Redesigning a minibinder against an SDR family oxidoreductase

The target was an SDR family NAD(P)-dependent oxidoreductase from Gammaproteobacteria.

Target sequence, possibly a single domain of the protein: MPRYALITGASSGIGLALAEALARRGRALILVARQRDALESIAYELAQRFGVEVLCRTCDLSEPLQLSGLLHELEQGERQIDL

Starting minibinder: QPSPDPEPYDAEILALDEDTFRFRARSLRSGRVIDVRINLKDGRVDVSGSAPFDFELLRDKNGRNFILVARVRQ

Predicted starting complex, target first:
Amino acid sequence: MPRYALITGASSGIGLALAEALARRGRALILVARQRDALESIAYELAQRFGVEVLCRTCDLSEPLQLSGLLHELEQGERQIDL
Amino acid sequence: QPSPDPEPYDAEILALDEDTFRFRARSLRSGRVIDVRINLKDGRVDVSGSAPFDFELLRDKNGRNFILVARVRQ
Repeated sequence: MPRYALITGASSGIGLALAEALARRGRALILVARQRDALESIAYELAQRFGVEVLCRTCDLSEPLQLSGLLHELEQGERQIDL
Repeated sequence: QPSPDPEPYDAEILALDEDTFRFRARSLRSGRVIDVRINLKDGRVDVSGSAPFDFELLRDKNGRNFILVARVRQ
């Protein structure tokens, strides 16, 4: 079972830089950002460049209910999500 | 008119093991360097440099999974 790194703010800036650095180390990713289209474009690029699985989740982290929902989903899943 | 694009960074992972995640990020625009060290056991985050971000390590209730959240500093 692959270990997933979950990156917030992954569509640009420092989040994108971290996503790339982790993908280069062979880590499967879960990318989180507010904008689906940008996120999916980046996920496709990273998966092609580094041969890792990249999943996307949209979430507005400034919204407490959305953040709580994301954490609950991860808790119920079988994926190993660590850094 | 939309906000300016976020400042681009390049990042290097300096350490990643069961206890520590450490990385260094460099702004491709300004050359600003941010060195971040996260203790994966207790979630303590130490940031060096003049960073416009706050980082928080969030855990599920089982302590099995971690996520790193970067927030723009207010």

Nothing here was measured in a lab: every structure and every effect on binding was predicted by a model.

For the Y9->F + R71->M mutant, predicted affinity held steady. Phenylalanine on the binder's first strand lay against target G13 and I14 just as tyrosine had, suggesting that the hydroxyl mattered little. Methionine gave up the arginine's hydrogen bond to the backbone of target L61, and binder F66 lost its backbone bond to target I81. The starting design remained the current lead.

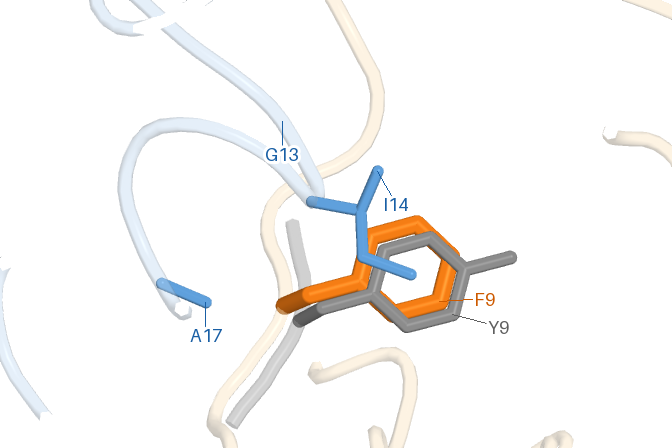
Y9->F beside target G13, I14 and A17, with the old side chain in gray, the new one in orange and target residues in blue. These views use one predicted model apiece and draw its polar contacts as dashes; the text follows the consensus of the predictions, so the two can differ.

Here's what I67->A + A70->I did to the binder: it raised predicted affinity. On the sixth strand, alanine at 67 kept touching target L6 but let go of L71, while position 70 kept its backbone hydrogen bond to target T8. Binder F66 settled against target L71, L74 and I81, perhaps using the vacated room, although binder L16 and N65 lost contacts. Neither change could be credited alone, and both entered the current lead.

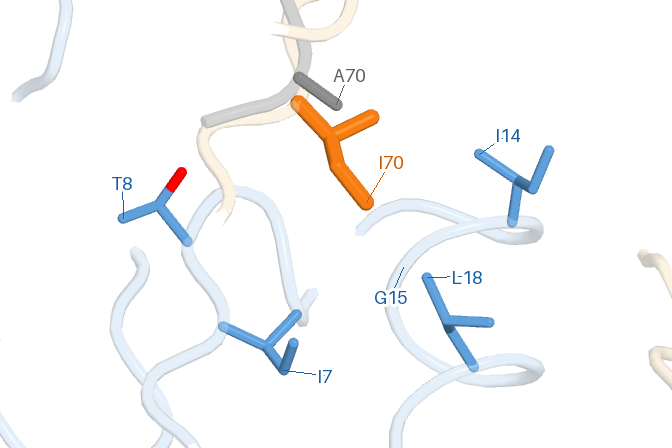
A70->I among target I7, T8, I14, G15 and L18.

The binder was changed by I13->D + F55->V, and predicted binding suffered. On the first strand, I13 had nestled against A21, L22 and R25 of a target helix, while F55 on the fifth strand had covered target I14. Neither replacement held a lasting contact. Aspartate was probably too polar for that patch and valine too short, and new contacts from binder L14 did not compensate.

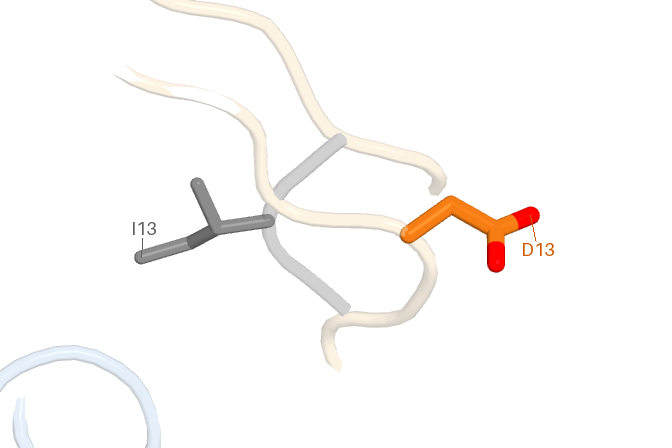
I13->D, with the old binder laid onto the new pose and no target residue close enough to draw.

Y9->L + V69->A was predicted to bind far more weakly than the current lead. Leucine still met target G13 and I14, but position 69 traded target T8 for L6. The whole binder shifted, separating its F55 from target I14 and its F21 from target L83. The aromatic ring, the valine or both may have helped seat it.

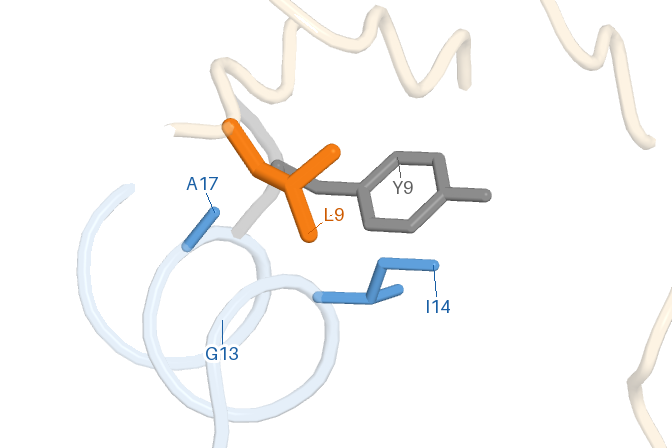
Y9->L next to target G13, I14 and A17.

What F53->W did to predicted binding was leave it about as it was. Either ring at this fifth-strand position rested on target I14, so the extra bulk apparently found nothing more to grip. The current lead kept phenylalanine.

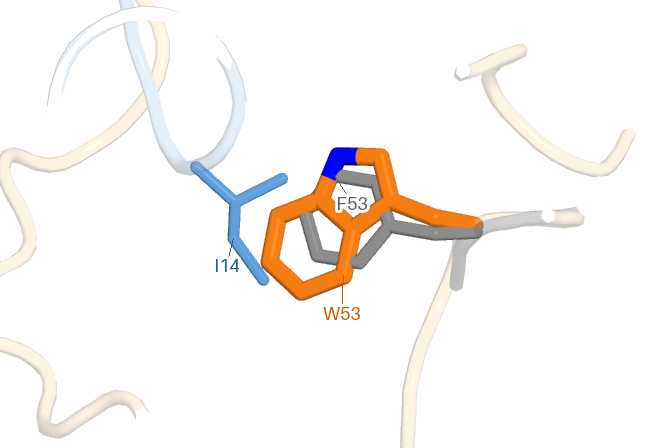
F53->W beside target I14.

For the F66->M + I70->R mutant, computed affinity stayed level. Methionine retained target L71 and I81 while dropping L74 and E75, so a flexible nonpolar chain seemed an adequate substitute for the ring. Position 70 had made a backbone hydrogen bond to target T8, but as arginine it only grazed T8 and I14. Neither change was kept.

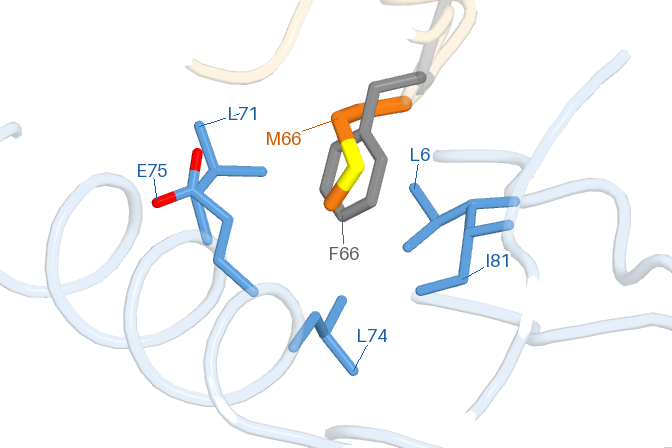
F66->M with target L6, L71, L74, E75 and I81.

Here's what E7->K + N65->Q did: it left expected affinity essentially unchanged. Binder E7, in a loop, had only brushed target G13. Lysine formed a salt bridge with target E20 but also approached the positive R49, which may have cancelled the benefit. Glutamine at 65 exchanged a backbone hydrogen bond with target L83 for simple contact. The current lead stood.

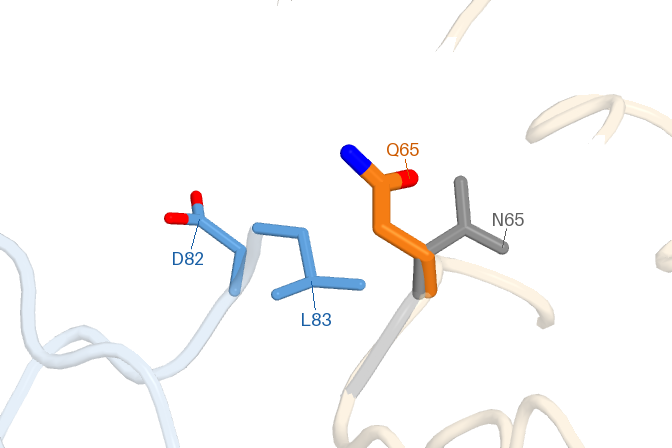
N65->Q near target D82 and L83.

The binder was changed by A11->F + I13->E, and what followed was a large loss in predicted binding. Phenylalanine reached beyond alanine's partner, target A17, to I14, L18 and A21. Glutamate, however, abandoned target A21, L22 and R25, as aspartate had, and binder A25 came away from target I14. An acid at 13 was again a plausible cause, though crowding by the new ring could have contributed.

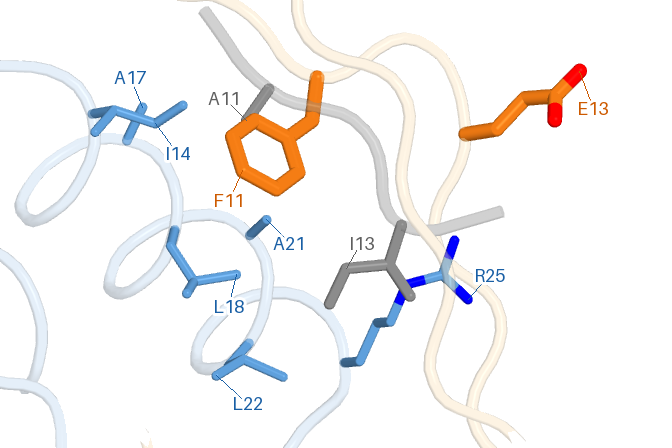
A11->F + I13->E along target I14, A17, L18, A21, L22 and R25.

N65->K was modelled to bind about as strongly as the current lead. Like asparagine, lysine hydrogen-bonded to the backbone of target L83, and it added a salt bridge to D82. It also sat near target R3, while binder E18 came close to target D82. Those like-charge pairings may have offset the attraction, and the change was set aside.

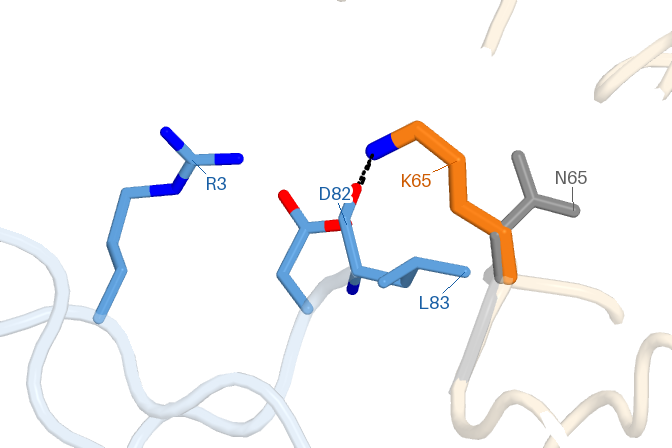
N65->K with target R3, D82 and L83.

What F55->H + K61->V did to predicted binding was weaken it sharply. The more polar histidine failed to hold target I14, and loop position 61 lost its backbone hydrogen bond to target E75. The pose moved, taking binder F66 off target L71 and L74. As with valine at 55, uncovering target I14 was a possible cost, but the loop change could have shared the blame.

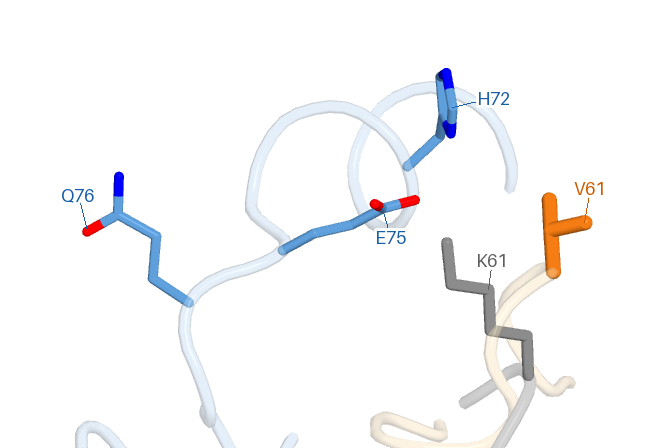
K61->V near target H72, E75 and Q76.

For the F23->D + F66->I mutant, predicted affinity declined. Aspartate on the second strand still touched target L18, but it put a charge where a ring had met a nonpolar side chain, which is usually costly. Isoleucine at 66 held target L71 and lost L74, E75 and I81. Binder K61 also lost its bond to target E75.

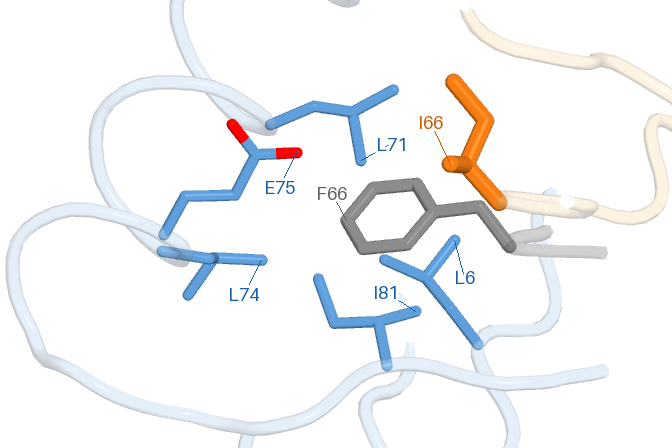
F66->I among target L6, L71, L74, E75 and I81.

Here's what F53->Y did to the binder: it raised computed affinity. Tyrosine preserved the ring's contact with target I14 and added a hydrogen bond to that residue's backbone. Because this was a lone change, and the larger tryptophan had brought no gain, the hydroxyl was the likely reason. Y53 joined the current lead.

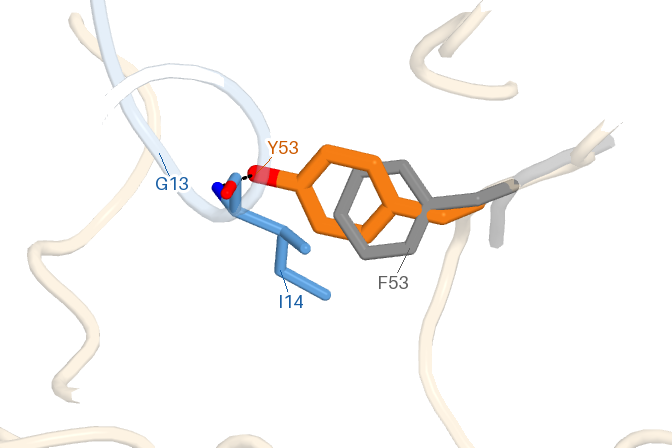
F53->Y beside target G13 and I14.

The binder was changed by F23->L + R71->E, and modelled binding weakened. Leucine met target L18 as phenylalanine had, and position 71 only skimmed target L61 before and after. Binder I13 even gained contact with target L18, so the contacts did not explain the decline.

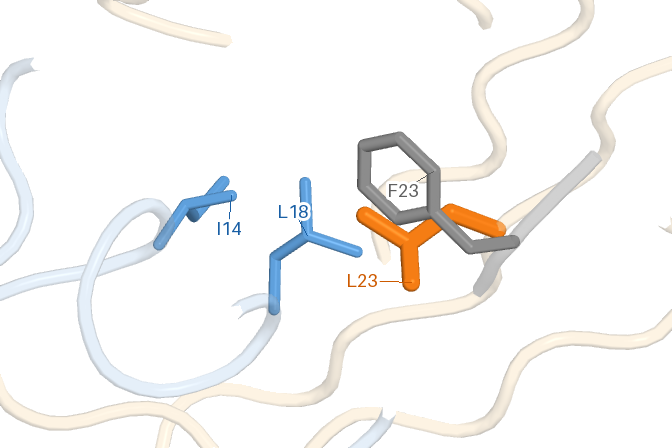
F23->L next to target I14 and L18.

A11->V + V69->H was predicted to bind more strongly than the current lead. Valine at 11 extended alanine's contact with target A17 to L18 and A21, apparently filling space along the helix. Histidine at 69 stayed against target T8, added a hydrogen bond to it and reached target L67. Either change could have produced the gain, and both were carried forward.

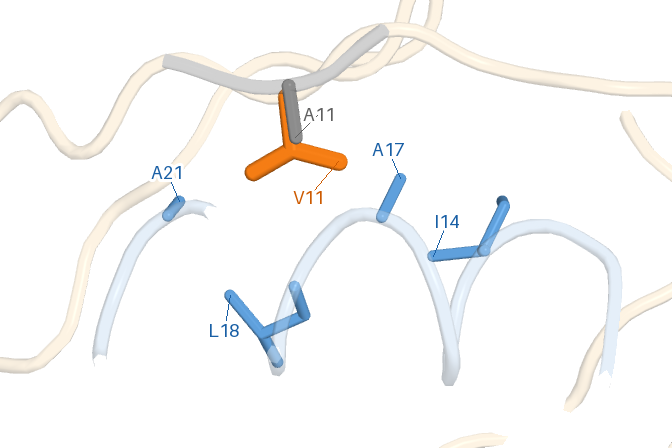
A11->V facing target I14, A17, L18 and A21.

What Y9->I + L68->Y did to expected binding was weaken it greatly. Isoleucine kept target G13 and I14 and added A17. Tyrosine at 68 preserved the backbone pairing with target L6 and T8 while reaching L22 and L83. However, binder F21 lost target L83, possibly displaced by the new ring, and binder Y53 lost its hydrogen bond. Both mutants lacking a ring at 9 had now fared very poorly, though neither isolated that change.

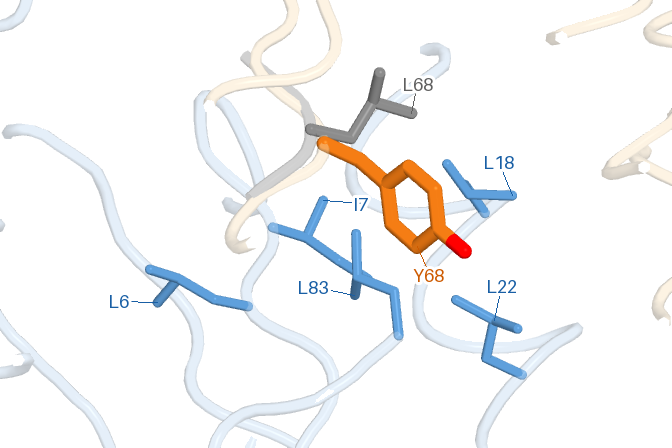
L68->Y among target L6, I7, L18, L22 and L83.

For the P6->E + F66->Y mutant, predicted affinity fell steeply. The loop proline had rested on target S12, which glutamate hardly reached. Tyrosine at 66 left the largely nonpolar patch around target L6, L71 and L74 for D82 and L83, forming a backbone bond with I81, and binder K61 lost its bond to target E75. A looser loop or a hydroxyl that was awkward to bury might have been responsible.

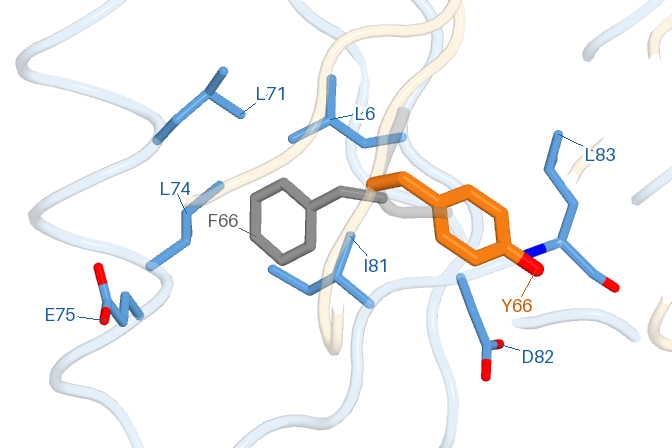
F66->Y with target L6, L71, L74, E75, I81, D82 and L83.

Here's what D60->S + N62->S did: it raised predicted affinity. In this binder loop, D60 had pressed a negative charge against target E75, and N62 had lacked a stable partner. Both serines hydrogen-bonded to E75, plausibly turning repulsion into attraction, and S60 also touched target L71. Binder L16 and F21 gained contacts too. Binder F66 lost target L6 and L71, so leaving that patch was not necessarily harmful. The pair became part of the current lead.

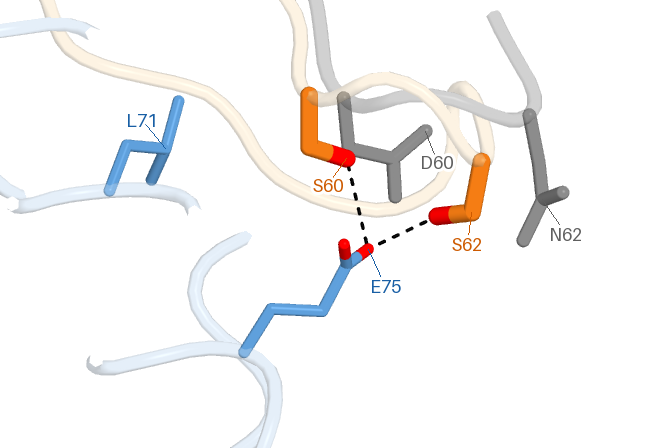
D60->S + N62->S beside target L71 and E75.

The binder was changed by V11->W + I13->V, and predicted binding was severely impaired. Despite its size, tryptophan lost target L18 and kept only A17 and A21. The shorter valine at 13 held target R25 but no longer reached A21 or L22. Binder P6 and Y9 also slipped off target S12 and G13, suggesting that the strand no longer sat snugly along the helix.

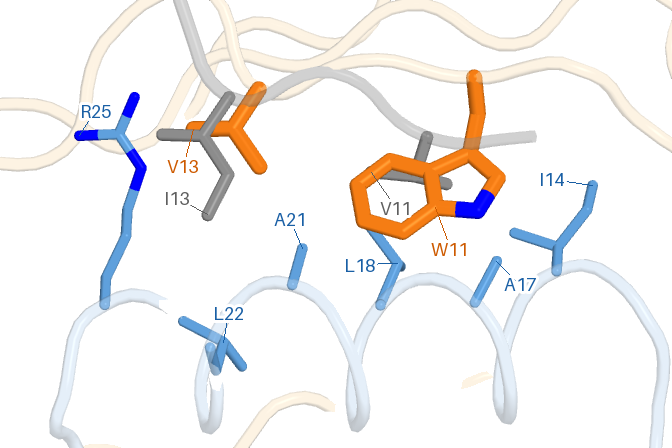
V11->W + I13->V along target I14, A17, L18, A21, L22 and R25.

The best design overall carried I67->A + A70->I, F53->Y, A11->V + V69->H and D60->S + N62->S. It was predicted to bind far better than the starting design, and its interface was modelled with confidence.

Final sequence: QPSPDPEPYDVEILALDEDTFRFRARSLRSGRVIDVRINLKDGRVDVSGSAPYDFELLRSKSGRNFALHIRVRQ

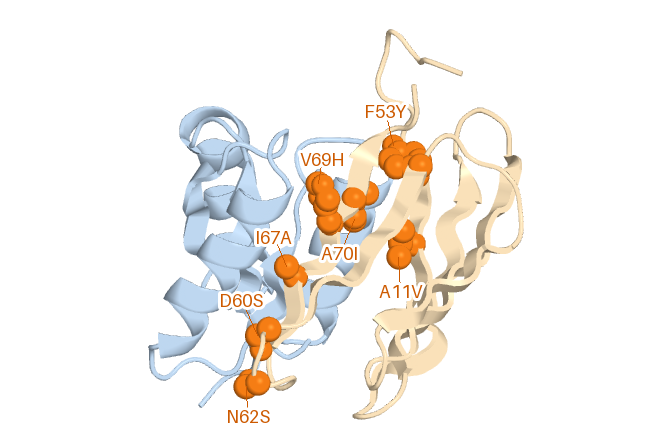
The whole final complex, with the target in pale blue, the binder in pale orange and side chains that differ from the start as orange spheres.

Against this target, the predictions favored a closely fitted nonpolar face over the helix running from I14 to R25. On the binder, that meant valine at 11, isoleucine at 13 and aromatic rings at 9, 23 and 55, with F21 alongside. Tyrosine at 53, able to touch target I14 and bond to its backbone, was the only gain traced to a single change. The other preferences were inferred from paired changes and were less certain.

The favored design also paired the backbone of binder L68 and I70 with the target's L6 to T8 stretch, with a small side chain at binder 67 and a hydrogen-bonding histidine at 69. Near target E75, the predictions preferred small, neutral hydrogen-bond donors at binder 60 and 62.

The changes to avoid, by these predictions, were acids at binder 13 or 23, large rings at 11, a shorter side chain at 13, and loss of the nonpolar rings at 9, 23 or 55. Tyrosine at 66 or 68 and glutamate at 6 also appeared in much poorer mutants. Salt bridges from lysines at 7 or 65, each with a like charge nearby, brought no predicted benefit.